Student: The target is an HMA domain-containing protein from Flavobacterium, and the site mixes greasy side chains with polar amides and exposed backbone. How does a nanobody cover the former without stranding the latter away from water?

Target sequence: MRTTIKRQIPVLQMGCASCANKIASKVQVLNGIVSAEVNYASAMLSLEFFPKIITLSEVQKAVQDAGYDLFIEEGANENKTLSSIQEEN

Starting nanobody, numbered sequentially: QVQLQESGGGLVQPGGSLRLSCAASGTTVEYNPWGWYRQAPGKERELVASIFINGGTAYAESVEGRFTISRDNVKNTLYLQMNSLKPEDTAMYYCRDNFYYSWGQGTQVTVSS

The predicted pose of the binder on its target:
Amino acid sequence: MRTTIKRQIPVLQMGCASCANKIASKVQVLNGIVSAEVNYASAMLSLEFFPKIITLSEVQKAVQDAGYDLFIEEGANENKTLSSIQEEN
Amino acid sequence: QVQLQESGGGLVQPGGSLRLSCAASGTTVEYNPWGWYRQAPGKERELVASIFINGGTAYAESVEGRFTISRDNVKNTLYLQMNSLKPEDTAMYYCRDNFYYSWGQGTQVTVSS
Repeated sequence: MRTTIKRQIPVLQMGCASCANKIASKVQVLNGIVSAEVNYASAMLSLEFFPKIITLSEVQKAVQDAGYDLFIEEGANENKTLSSIQEEN
Repeated sequence: QVQLQESGGGLVQPGGSLRLSCAASGTTVEYNPWGWYRQAPGKERELVASIFINGGTAYAESVEGRFTISRDNVKNTLYLQMNSLKPEDTAMYYCRDNFYYSWGQGTQVTVSS
């Protein structure tokens, strides 16, 4: 039974095509990552990883340290109790 | 240019052992993450084992406790020690540099009584 997860994650603050390679290279070398590819045209990170070894929050932190960011959907790494009273108007 | 050469496959009986090697040139075993993959006839290629830059490892559940990935940085060679082999382990085995996504040509492992 496979224990890796595949995700597509929007990349923020990516202003050039060479930035895509820098982001992918930063993520590819993290322990727990199987593959990481960044598509500049779609601004998406395609990620396969071992969730028992690395979390999306840890991937996000590495991308932030490189000067960029990832959009991690709510419920992936945040407590939803506070967000349940937010207005979505 | 990256070149990867797998070896060590063969025919073994259930319960036997094999050690696969992946000799690398044009890339590094020490400073890149690596993986072993396998493909049985009519199935998709699947990840078997990973080794990360810090030397940490991870395995597919079907092989955990039986297979061990390792590397020799002096010989620039990746290994897969396969113990307690089962007929279900029969496949073509490939190494991959998980930084450049380069593949070897594969080595056949056949586990048959």

Tutor: We can compare mutants, each built on the incumbent, the best design so far. Every structure and binding effect here is computed, not measured.

Student: First comes P33I/F99V. In the binder, CDR1's P33 grazes target Q28, and CDR3's F99 lies against target Q28 and V29. What is the impact?

Tutor: Positive, the predictions say, so this becomes the incumbent. Binder I33 rests on target Q28 and V34, V99 keeps Q28, and binder I53 gains it, though binder Y101 loses its hydrogen bond there. Branched aliphatic side chains may fit better here, but neither swap is tested alone.

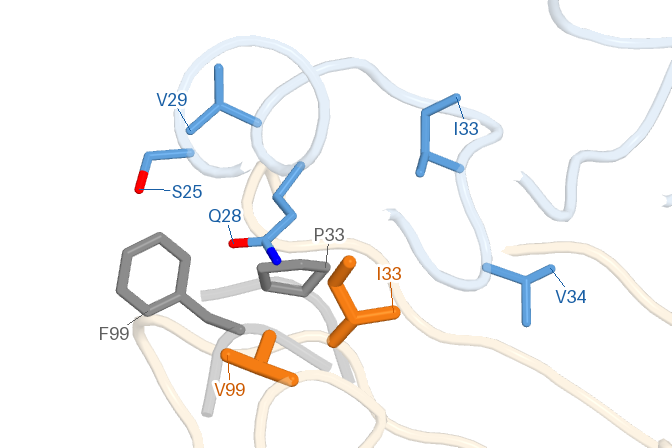
P33I/F99V near target Q28, V29 and V34, with old side chains gray, new ones orange and target residues blue. These views use one predicted model apiece and draw its polar contacts as dashes; the text follows the consensus of the predictions, so the two can differ.

Student: Binder N54, in CDR2, brushes target N31, while N98, in CDR3, sits against target V34. Is the target held less tightly after N54I/N98K?

Tutor: Yes, far less tightly in the model, with no reliable pose. A long, charged lysine may suit that valine poorly, though either swap could be responsible.

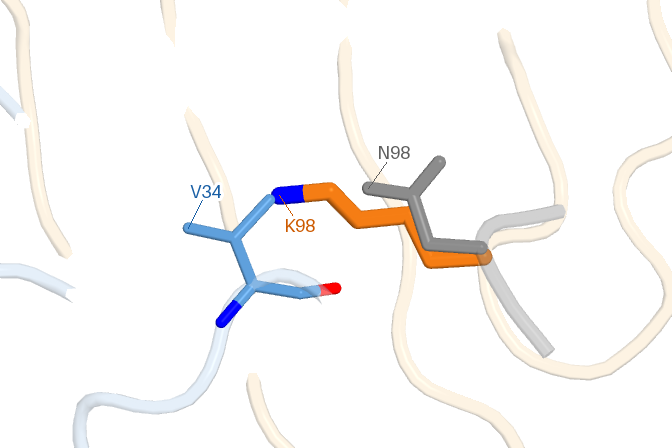
N98K overlaid on the incumbent's pose, beside target V34.

Student: Binder I53, in CDR2, covers the target's helical Q28 and V29. True or false: I53V weakens binding.

Tutor: True, it is predicted to be much weaker, and the pose becomes uncertain. Valine is just one carbon shorter, so reach toward the helix probably matters.

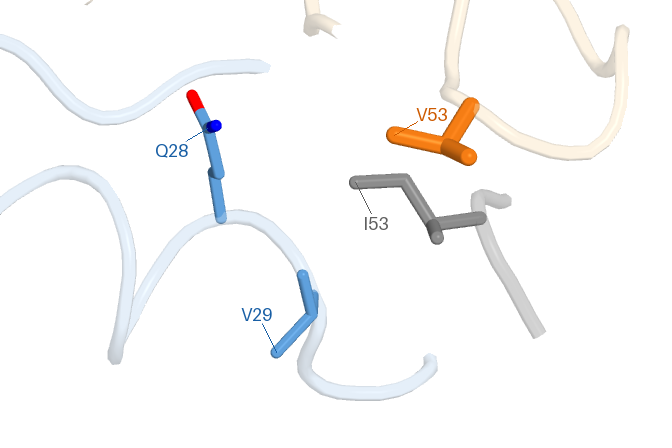
I53V beside target Q28 and V29.

Student: Does I33Y/G55T cost anything? Binder I33 touches target Q28 and V34; G55, in CDR2, has no lasting contact.

Tutor: Yes, much of the predicted binding goes, along with any trustworthy pose. Tyrosine may be too bulky, or the loop may need glycine's backbone freedom.

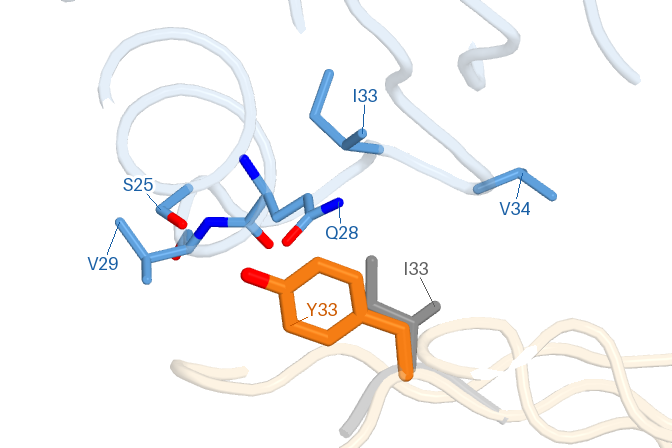
I33Y overlaid on the incumbent's pose, near target Q28 and V34.

Student: At those same positions, does I33S/G55V make the binder stick better?

Tutor: No, modelled binding is far worse, without a dependable pose. Serine would give up nonpolar contact, but both mutants also replace G55 with a branched residue, so the cause stays open.

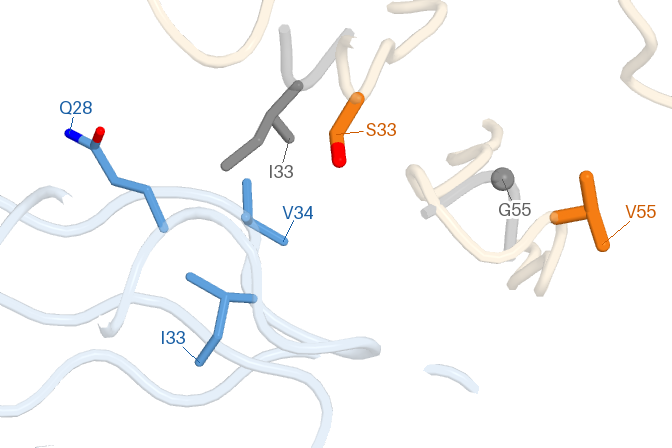
I33S/G55V with target Q28, I33 and V34.

Student: N98S alone changes the binder's asparagine against target V34. Is it stronger than the incumbent?

Tutor: No, far weaker by prediction, and no placement is convincing. Serine is polar too, so asparagine's particular length and amide group seem to count.

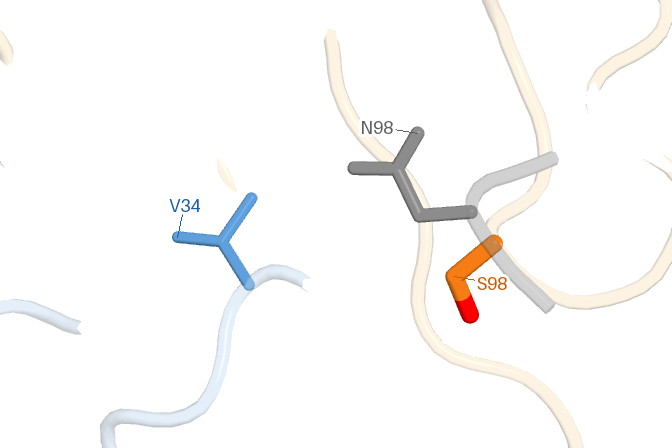
N98S overlaid on the incumbent's pose, beside target V34.

Student: In CDR2, binder S50 meets target F50, and binder I53 meets target Q28 and V29. How would you describe S50Y/I53R?

Tutor: Strongly negative, as computed, with the pose in doubt. Tyrosine might crowd the target's phenylalanine, and arginine brings charge to a largely nonpolar contact.

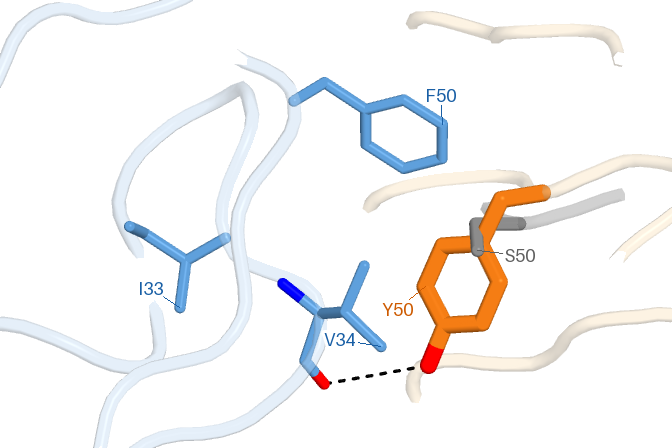
S50Y near target I33, V34 and F50.

Student: G55N/N98D alters the binder's contact-free glycine and its asparagine on target V34. Does the grip loosen?

Tutor: Yes, greatly, the model suggests; it settles on no pose. Aspartate keeps asparagine's shape but adds charge and lacks its side-chain hydrogen-bond donor. Losing glycine could also explain it.

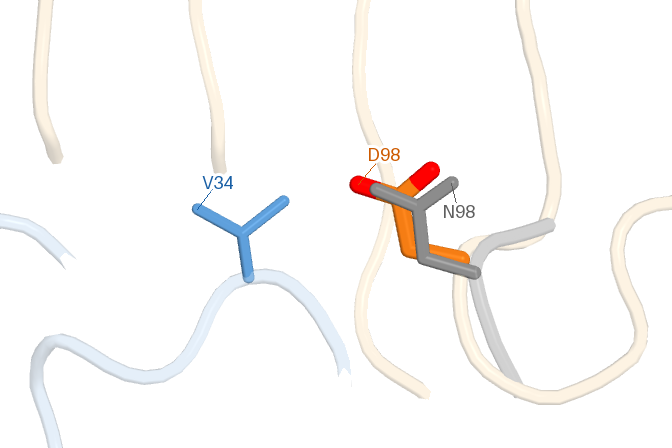
N98D overlaid on the incumbent's pose, beside target V34.

Student: Binder A58, in CDR2, lies against target F50. True or false: A58R makes a weaker binder.

Tutor: True, with a large predicted loss and no credible pose. There is probably too little room for arginine, and target K52 nearby could repel it.

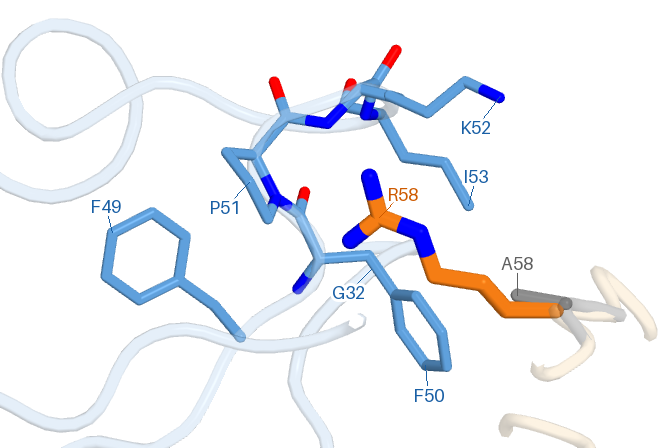
A58R overlaid on the incumbent's pose, near target F50, K52 and I53.

Student: Binder E30, in CDR1, makes no consistent target contact. Is there a price for E30R?

Tutor: Yes, a steep one in predicted binding, and the pose is unresolved. The contacts don't explain this.

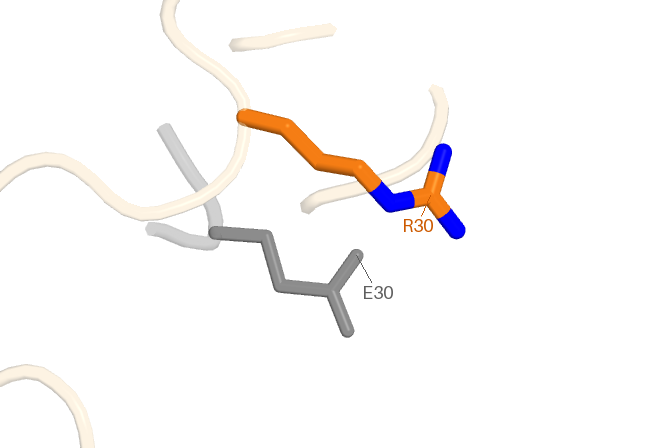
E30R overlaid on the incumbent's pose, with no target residue close enough to draw.

Student: In CDR2, binder F52 spans target N31, G32, I33, F50 and I53, while Y59 skims target T3 and F50. Does F52D/Y59Q help it stick?

Tutor: No, computed binding is much worse, with no clear pose. Trading a widely engaged ring for a small charged group is the likely cause, although Y59Q may contribute.

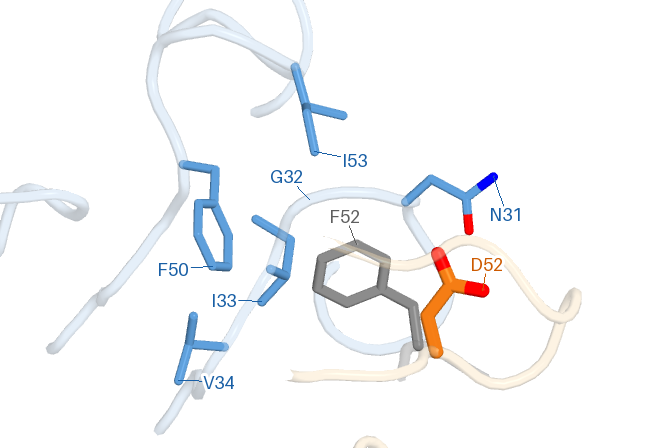
F52D overlaid on the incumbent's pose, among target N31, G32, I33, F50 and I53.

Student: Binder Y101, in CDR3, leans on target S35 and E37. Is Y101G a stronger binder?

Tutor: Yes, it is predicted stronger and becomes the incumbent. Glycine makes no lasting contact, but binder I33 now also reaches target I33. Removing the ring perhaps lets the binder settle closer.

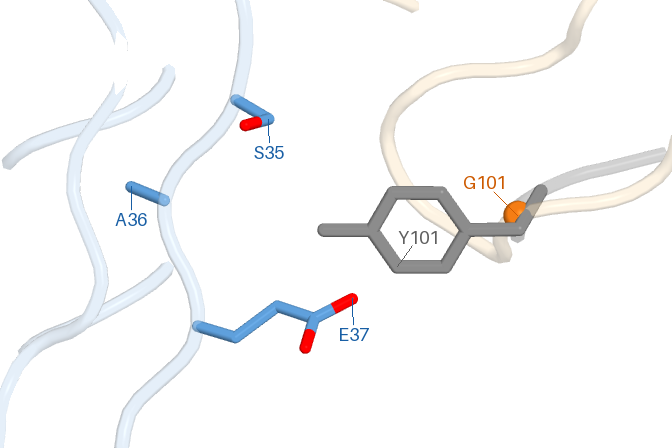
Y101G beside target S35, A36 and E37.

Student: Binder I53 lies on target Q28 and V29, and binder V99 on Q28. What is the effect of I53P/V99F?

Tutor: Sharply negative in the prediction, leaving no reliable pose. Proline shortens the reach and constrains the backbone. Phenylalanine held position 99 at the start, which makes proline my main suspect, though the surroundings have changed.

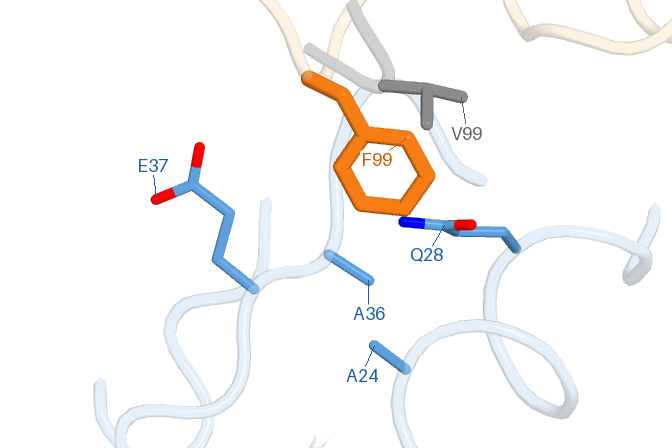
V99F overlaid on the incumbent's pose, near target Q28, A36 and E37.

Student: Binder N54 grazes target N31, and A58 rests on target F50. Is the target bound less tightly after N54L/A58G?

Tutor: No, more tightly as modelled, and both swaps enter the incumbent. L54 only brushes target V29 and N31, and G58 target F50 and I53. However, binder G56 gains a backbone hydrogen bond to target N31, and framework A60 meets target T3. CDR2 may be seating itself better, though neither swap can take sole credit.

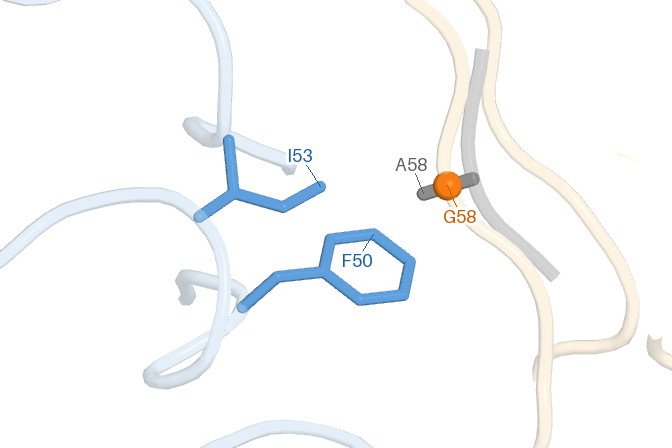
A58G beside target F50 and I53.

Student: Binder I33 now touches target Q28, I33 and V34, with V99 on Q28. True or false: I33L/V99A weakens binding.

Tutor: True, it is predicted weaker. L33 keeps only Q28, A99 just grazes target E37, and G56 loses its hydrogen bond. Shifting one branch and trimming another apparently loosens the fit.

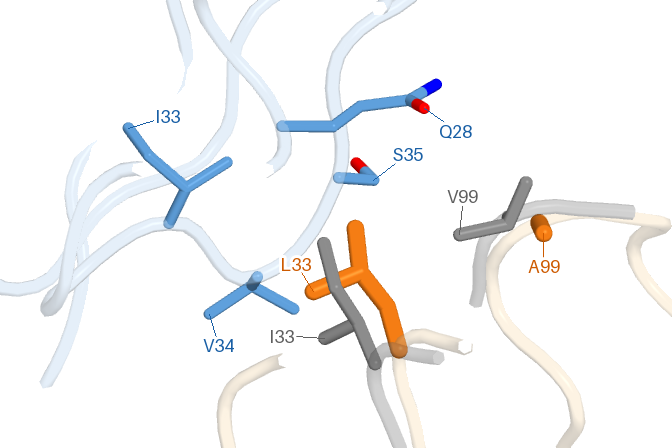
I33L/V99A near target Q28, I33 and V34.

Student: Binder F52 lies across the target's N31 to I33 stretch, F50 and I53; L54 skims target V29 and N31. Does F52Y/L54F cost us anything?

Tutor: Yes, predicted binding falls heavily, and the pose is uncertain. The hydroxyl may be buried without a partner, or the new ring at 54 may crowd the loop.

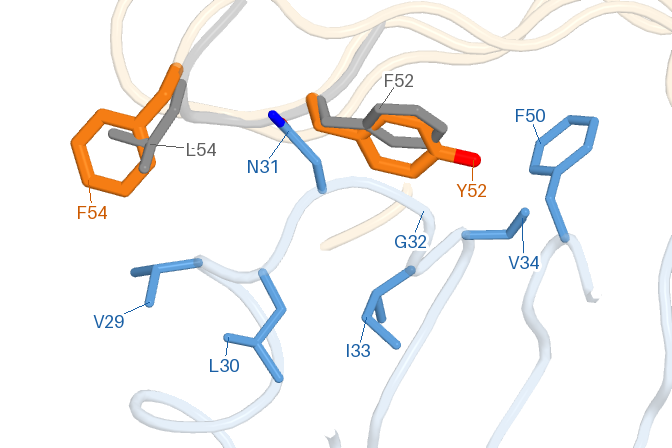
F52Y/L54F overlaid on the incumbent's pose, near target V29, N31, G32 and F50.

Student: Which design is best overall?

Tutor: The one carrying P33I/N54L/A58G/F99V/Y101G. Its predicted binding is far better than the starting design's, and its interface is modelled with confidence.

Final sequence: QVQLQESGGGLVQPGGSLRLSCAASGTTVEYNIWGWYRQAPGKERELVASIFILGGTGYAESVEGRFTISRDNVKNTLYLQMNSLKPEDTAMYYCRDNVYGSWGQGTQVTVSS

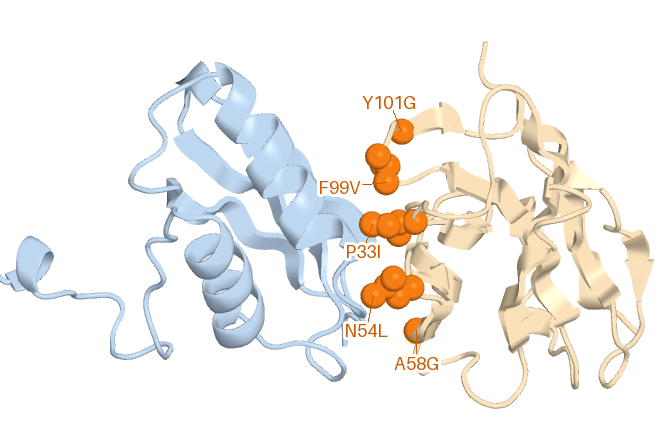
The final complex, with the target pale blue, the binder pale orange and changed side chains as orange spheres.

Student: So what does this target want?

Tutor: The predictions favor closely fitted nonpolar side chains: isoleucine at binder 33 against target Q28, I33 and V34, isoleucine at 53 against target Q28 and V29, and valine at 99 against Q28. Binder F52 spreads over the target's loops, while L47 and the small S50 also meet target F50.

Polar contacts complete the modelled fit. Binder N98 hydrogen-bonds to the backbone of target V34, G56 makes a backbone hydrogen bond with target N31, and framework E61 forms a salt bridge with target K52.

The predictions also favor glycine at binder 101 and, paired with L54, at 58. They argue against shortening binder I53, replacing N98, or putting arginine at 30 or 58. Replacing binder F52 or G55 also looks risky, though those swaps only appear in pairs.